Client: Which surface of the target does this nanobody cover?

Consultant: A largely helical face of an Hpt domain-containing protein from Spongiibacter, with nonpolar side chains and glycines bordered by charged residues. Every structure and binding outcome here is computed, and none is measured.

Client: The target sequence is: MTTIDQQQYDELRRVMGSDIGVLVASFERDCQQRIADAQDAFAANDFERLRRIAHTLKGGALGMAALALAEECKCLEGAAKDTDSAAANLALRRVEEHLATTLRVLRERC

The starting nanobody, numbered sequentially rather than by an antibody scheme, is: EVQLVESGGGVVQPGGSLRLSCAASGFTFDFSFMYWYRQAAGIERELIASITNGGSTNYVDSVKGRFTISRDNSENTMYLQMNSLRAEDTGLYYCAAVVAIALLRSPSSEYAYWGQGTLVTVSS

The predicted pose of the binder on its target:
């Protein structure tokens, strides 16, 4: 599984130039906030809210060429849509793990 | 196909205000990060503000406190509210997006899209 779509990320870096770091930092802030919100929604059994948060996370991941993260966000969205608590819990942990890996890769390739 | 169309530029005195709009089509706007760039004569385009799909914003120091970026996903439109304008803000203002291929309504080999620009002139 490719962590990022390198072709998309190379084009993003070409367009953004020295501003790529600003973009990565903005993405990190968004994801950190959305994951905290997702944890709250899960704890409250608010699966519709969890689905919406996962939808937003998936969009951000796609925008950053983060393929693996986008797939985990899709899994979380699906589990929330199905109100499958066990699957949602597992998918949320995977999203957290993949975010950390994704940010490391994006920063290394700035 | 992707289109980004800026509007709202014009001539304004120092201290004045303008609001720029960027109408977007051809891609999944609510998933996309959006950017405002400006270009003064003889200078490369510079990023001045960005907004993520989740609403997080960033600004370069020269515009912080004076400019506000926002988006309306129901209208597929991004805005830049510019207050306390200065002569150094004069330039051509572009909206931009870098869009994942999966988010395009039509096939394309391009990732980056730019509007035509709208001119802002701040004159004494």
């Amino acid at each position: 599984m490719t962590t990022i779509d390198q072709q998309q990320y190379d084009e993003l870096r070409r367009v953004m130039g020295s501003d790529i770091g600003v973009l990565v930092a903005s993405f990190e802030r968004d994801c950190q906030q959305r994951i905290a919100d997702a944890q709250d929604a899960f704890a409250a059994n608010d699966f519709e809210r969890l689905r919406r948060i996962a939808h937003t996370l998936k969009g951000g991941a796609l925008g950053m060429a983060a393929l693996a993260l986008a797939e985990e966000c899709k899994c979380l969205e699906g589990a929330a849509k199905d109100t499958d608590s066990a699957a949602a819990n597992l998918a949320l942990r995977r999203v957290e793990e993949h975010l950390a890996t994704t940010l490391r890769v994006l920063r290394e390739r700035c | 196909e992707v289109q980004l169309v800026e509007s709202g530029g014009g001539v304004v005195q120092p201290g004045g205000s303008l609001r720029l709009s960027c109408a977007a089509s051809g891609f999944t706007f609510d998933f996309s990060f959006m950017y405002w760039y400006r270009q003064a004569a003889g200078i490369e385009r510079e990023l001045i503000a960005s907004i993520t799909n989740g609403g997080s914003t960033n600004y370069v120091d020269s515009v912080k406190g004076r400019f506000t970026i926002s988006r309306d996903n129901s209208e597929n439109t991004m805005y830049l509210q510019m207050n306390s304008l200065r002569a150094e803000d004069t330039g051509l203002y572009y909206c931009a997006a870098v869009v994942a291929i999966a988010l395009l309504r039509s096939p394309s080999s391009e990732y980056a899209y730019w509007g035509q620009g709208t001119l802002v002139t701040v004159s004494s």

Each design modifies the parent sequence, meaning the best binder so far. Is the S56→G variant predicted to bind worse?

Consultant: No, about equally, so the parent stays. In CDR2, S56 rests against target D30, while glycine makes no lasting contact. Binder T52 also leaves target S26, but framework Y37 gains a hydrogen bond to the target's V15 backbone, perhaps compensating.

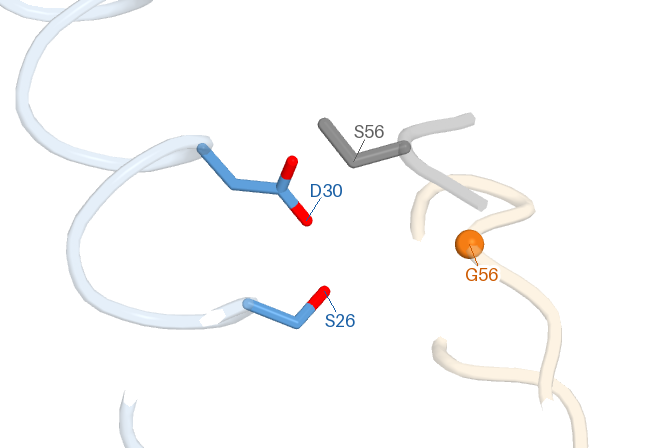
S56→G beside target S26 and D30, with the old side chain gray, the new one orange and target residues blue. Dashes in these pictures mark polar contacts in a single prediction; the text goes by what most predictions agree on, which may be fewer bonds.

Client: Does G54→K/S56→K compromise predicted binding relative to the parent sequence?

Consultant: Yes, severely. The parent's G54 backbone hydrogen-bonds to target D30, which S56 also touches. Lysines might seem suited to that acid, but the variant has no reliable pose. Crowding or repulsion from target R29 and R34 may be responsible.

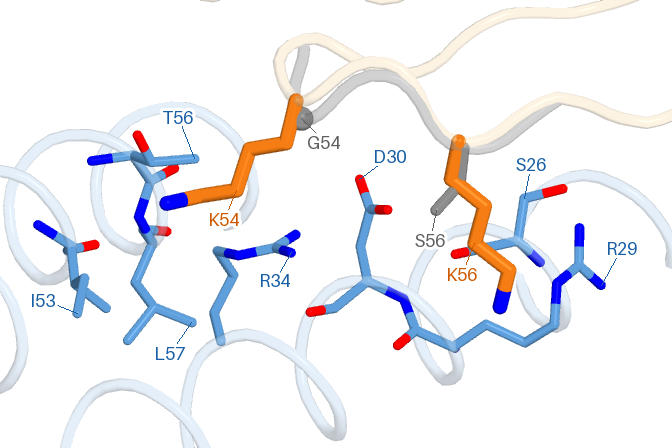
G54→K/S56→K laid onto the earlier pose, near target R29, D30 and R34.

Client: How does N58→R affect modelled affinity?

Consultant: It decreases. This CDR2 arginine keeps asparagine's contact with target V22 and hydrogen-bonds to target S26, but sits near the like-charged target R29. Binder T57 loses its backbone hydrogen bond to R29, so repulsion plausibly outweighs the gain.

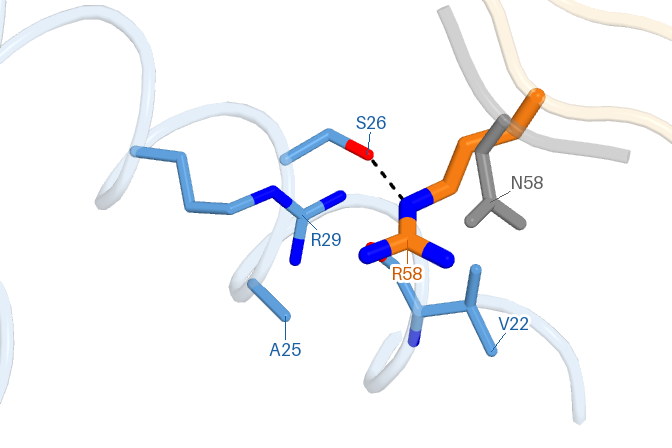
N58→R with target V22, S26 and R29.

Client: Is F31→W/G54→N expected to bind worse?

Consultant: Yes, far worse, with no dependable placement. In CDR1, F31 lies against target H55, K58, G59 and L62. Tryptophan may be too large there, or asparagine may disturb the backbone at binder position 54. The pair cannot tell us which.

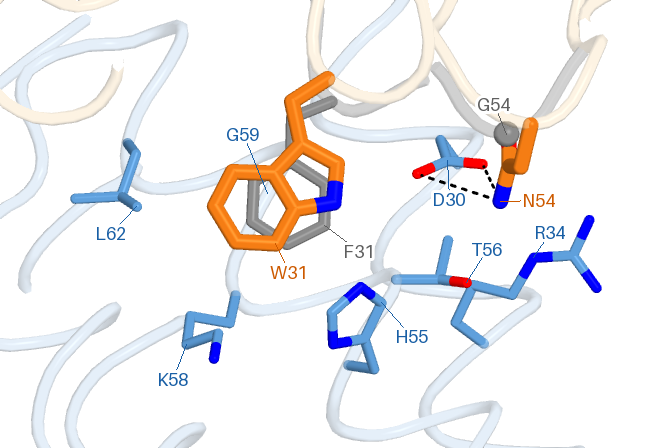
F31→W/G54→N with target D30, H55, K58 and L62.

Client: Does T57→W/N58→L compromise predicted binding?

Consultant: No, it roughly matches the parent, which is retained. Leucine preserves the contact with target V22, a reasonable nonpolar partner. Tryptophan finds no steady partner, and position 57's backbone bond to target R29 disappears. Gains elsewhere, including binder Y37 bonding to target V15, may offset the losses.

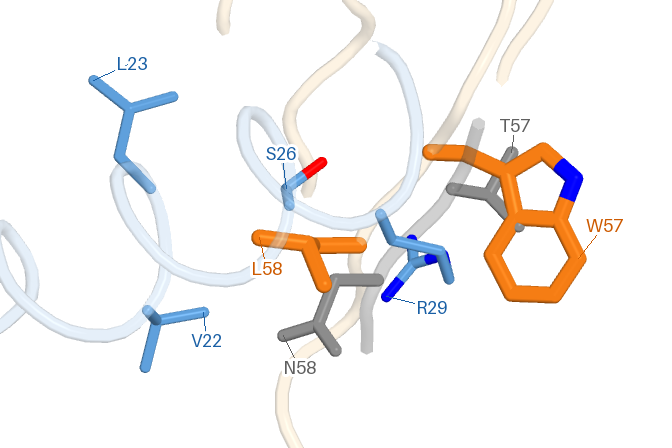
T57→W/N58→L with target V22, S26 and R29.

Client: What does F31→I do to computed affinity?

Consultant: It falls sharply. Phenylalanine's fit against the target helix around G59 gives way to an uncertain pose. Isoleucine is also hydrophobic, so shape may matter: it branches right beside the backbone.

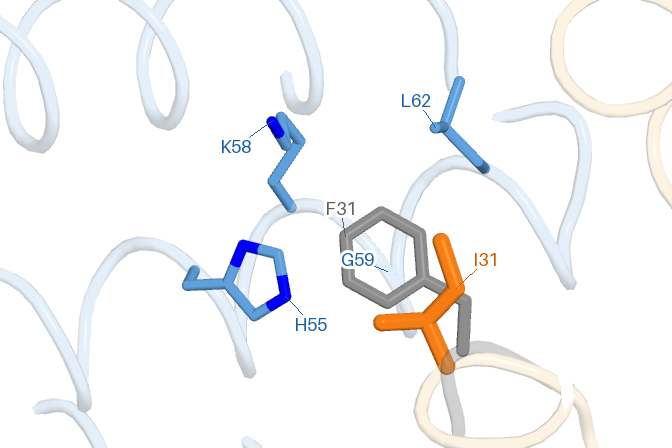
F31→I with target H55, K58, G59 and L62.

Client: Should we expect A100→L/Y111→Q to bind worse?

Consultant: No, the prediction is about level, and neither substitution is kept. In CDR3, A100 only grazes target Q8 and L62, whereas leucine settles against target Q8, G63 and A65. Glutamine keeps tyrosine's contact with target E11 but loses Q8. The effects may cancel.

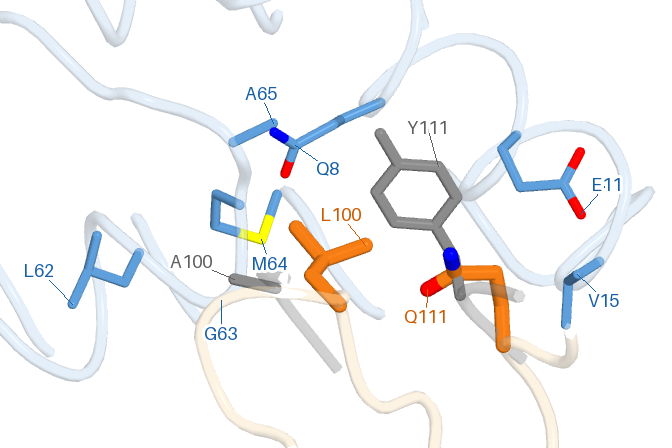
A100→L/Y111→Q with target Q8, E11, G63 and A65.

Client: Does I101→R/L103→A weaken modelled binding?

Consultant: No, it improves it, and this becomes the parent sequence. In CDR3, I101 has no stable partner, but arginine forms a salt bridge with target E11. Alanine gives up L103's faint touch on target L62, which binder A100 now rests against. The charge pairing is a plausible cause, though neither substitution is tested alone.

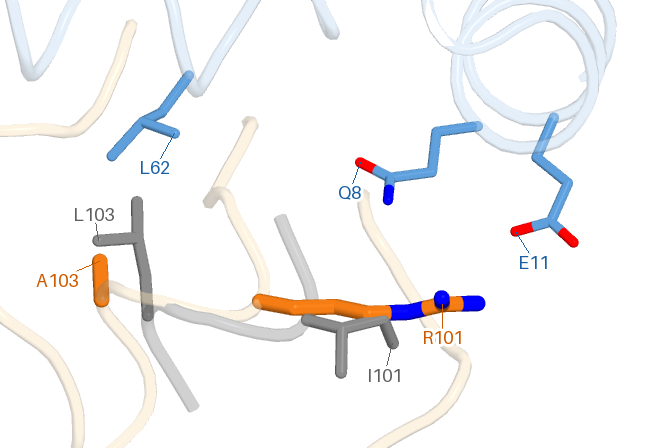
I101→R/L103→A with target Q8, E11 and L62.

Client: What is the effect of F31→L on predicted affinity?

Consultant: It rises greatly, and L31 joins R101 and A103 in the parent sequence. Leucine touches the same target residues as phenylalanine: H55, K58, G59 and L62. Elsewhere, binder Y35 and Y37 gain contacts with target V15, while contacts with target D19, S26 and R29 lapse. Being smaller than phenylalanine and branching farther out than isoleucine, leucine may let the binder seat better.

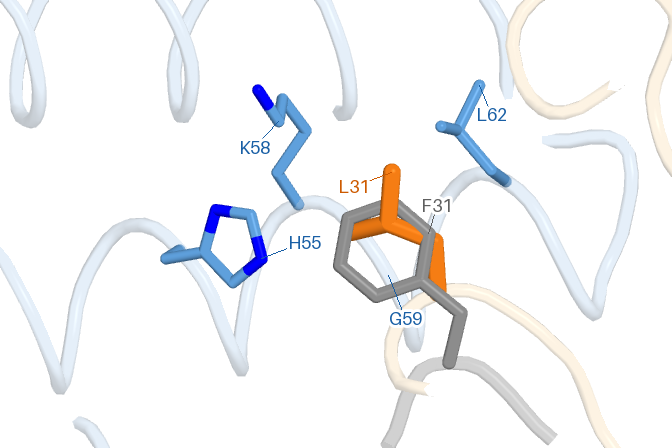
F31→L with target H55, K58, G59 and L62.

Client: Is G54→N/S56→R predicted to bind worse than that parent?

Consultant: Yes, much worse. The parent's G54 backbone now hydrogen-bonds to target R34, and S56 to target D30. The variant has no trustworthy pose. Every design replacing G54 fares this way, suggesting a need for glycine's size or flexibility, although each carries another substitution.

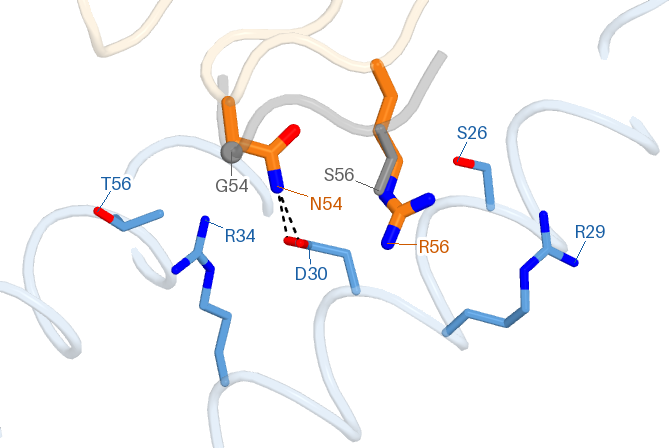
G54→N/S56→R with target R29, D30 and R34.

Client: Does A100→F compromise computed binding?

Consultant: Yes, heavily. Alanine sits against target L62, while phenylalanine lies over target G59, G60 and G63. The binder shifts, its L31 leaves target H55 and K58, and its own D30 loses a hydrogen bond to H55. Leucine is tolerated here in the earlier pair, so the rigid ring may be what displaces CDR1.

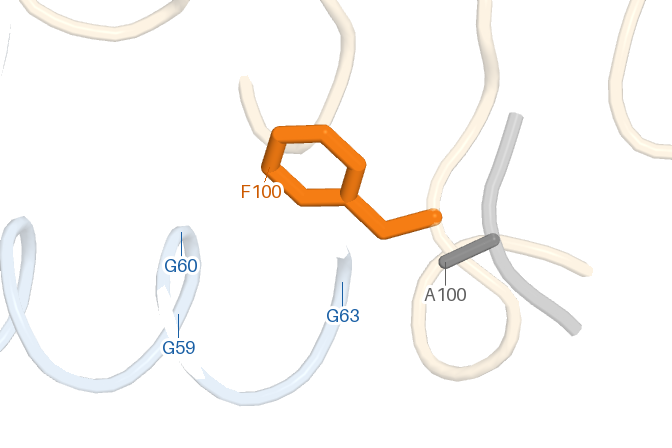
A100→F with target G59, G60 and G63, the old binder laid onto the new pose.

Client: How does F33→M/T52→H change expected affinity?

Consultant: It drops steeply, and no convincing pose emerges. In CDR1, F33 covers target L23, G60, G63 and M64, while T52 in CDR2 just brushes target L23 and D30. Losing the flat ring or crowding in a histidine could each explain it.

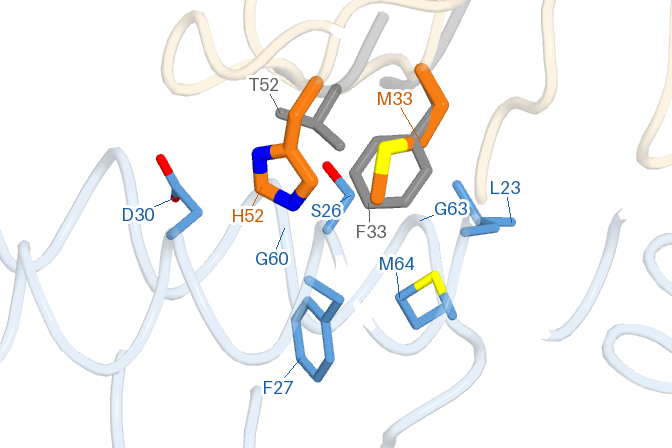
F33→M/T52→H with target L23, D30, G60 and M64.

Client: On the current parent sequence, is S56→G predicted to bind worse?

Consultant: Yes, far worse. Serine now hydrogen-bonds to target D30, which glycine scarcely reaches, and binder G54 also loses its bond to target R34. The same substitution is neutral in the starting design, so its cost seems to depend on what serine is doing in that parent.

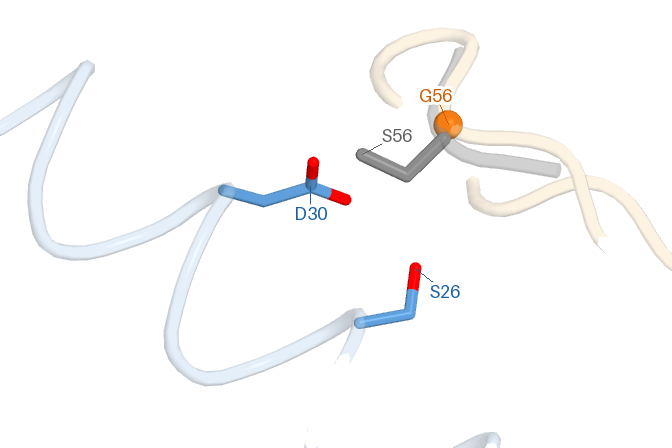
S56→G with target S26 and D30.

Client: Does Y35→I compromise modelled binding?

Consultant: Yes, it does. This CDR1 tyrosine spans target V15 and M16, but the shorter isoleucine reaches only M16. The pose shifts, adding contacts with target F27 and D19 while separating binder L31 from target K58 and binder F33 from target L23. The ring's reach may help hold the binder in position.

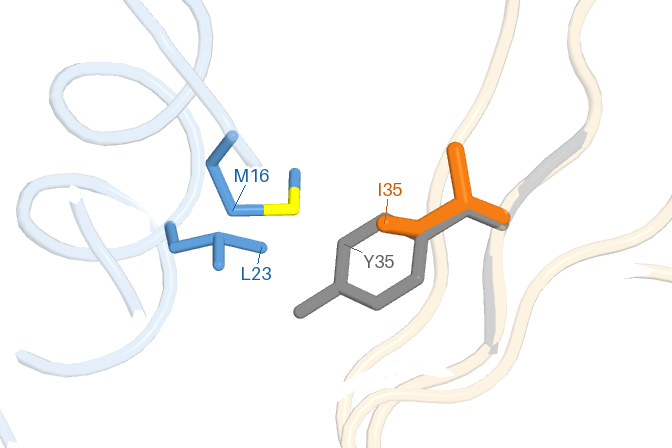
Y35→I with target M16 and L23, the old binder laid onto the new pose.

Client: And the effect of Y35→D on affinity?

Consultant: A large predicted decrease, without a credible pose. Tyrosine's partners, target V15 and M16, are nonpolar, and burying a short, charged side chain against them is probably costly.

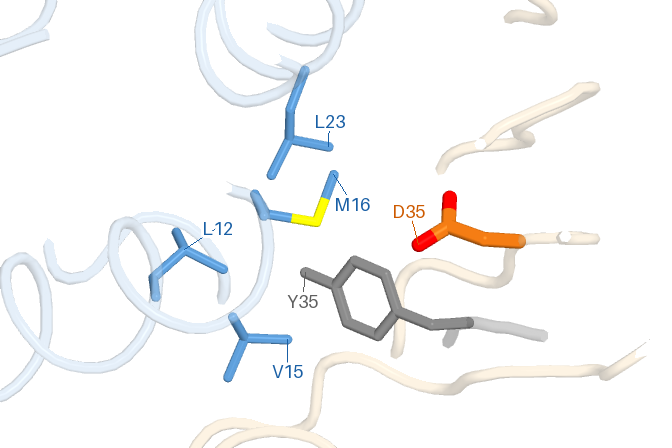
Y35→D with target L12, V15, M16 and L23.

Client: Is Y35→F/N53→F expected to bind worse?

Consultant: Yes, by a wide margin. Binder F35 still touches target V15 and M16. In CDR2, F53 trades asparagine's hydrogen bonds to the target backbone at T56 and G60 for packing against those residues and F27. CDR1 also loses contacts with target H55 and K58. That points toward position 53, without isolating it.

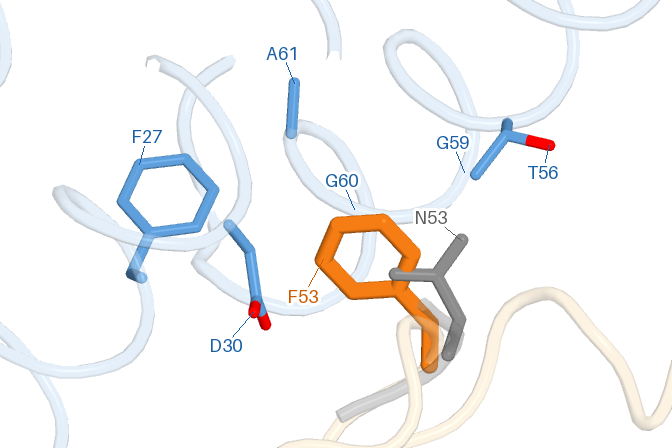
N53→F with target F27, T56, G59 and G60.

Client: Does F33→T compromise predicted binding?

Consultant: Yes, greatly. Threonine only skims target L23, whereas phenylalanine also covers G60, G63 and M64. Binder Y35 loses target V15 too. Glycines leave a helix's backbone exposed, and a broad ring probably fills that space better.

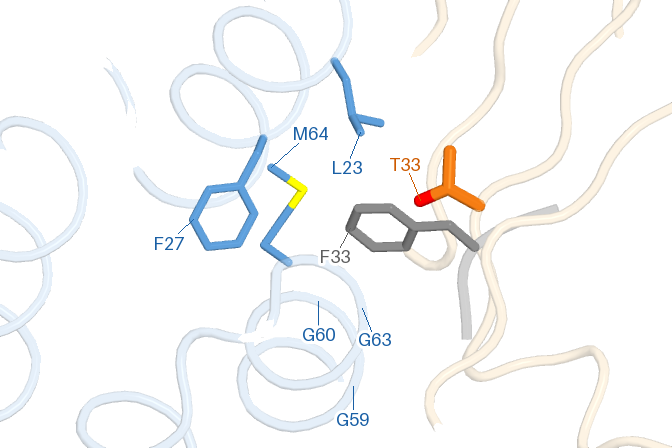
F33→T with target L23, G60, G63 and M64.

Client: Which design is best overall?

Consultant: F31→L/I101→R/L103→A, with a confidently modelled interface and far better predicted binding than the start. The salt bridge from binder R101 to target E11 is not among its contacts, so that pairing's lasting value is uncertain.

Its sequence is: EVQLVESGGGVVQPGGSLRLSCAASGFTFDLSFMYWYRQAAGIERELIASITNGGSTNYVDSVKGRFTISRDNSENTMYLQMNSLRAEDTGLYYCAAVVARAALRSPSSEYAYWGQGTLVTVSS

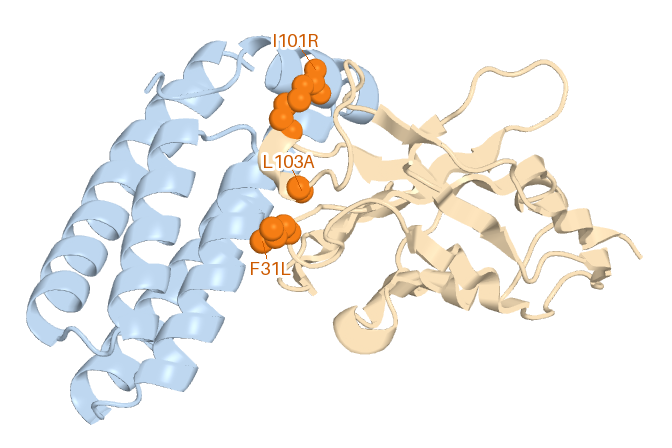
The whole complex, with the target pale blue, the binder pale orange and the F31→L/I101→R/L103→A side chains as orange spheres.

Client: What does this target want from a binder?

Consultant: The predictions favor a closely fitted nonpolar center: leucine at binder position 31 against target H55, K58, G59 and L62, phenylalanine at 33 over the glycine-rich patch, and an aromatic ring at 35 against target V15 and M16. Binder Y37 and V98 add to the cover on V15, and binder Y111 lies along target Q8 and E11.

Beside that center, they favor compact hydrogen-bonding residues in CDR2: N53 for the target backbone, G54 for target R34 and S56 for target D30. In CDR3, they favor keeping A100 and pairing R101 with A103.

They disfavor isoleucine at binder position 31, threonine at 33, shorter or charged replacements at 35, bulky or positive residues around 54 and 56, arginine at 58 and phenylalanine at 100. A larger side chain can add contacts of its own and still lower predicted affinity when other parts of the binder lose theirs.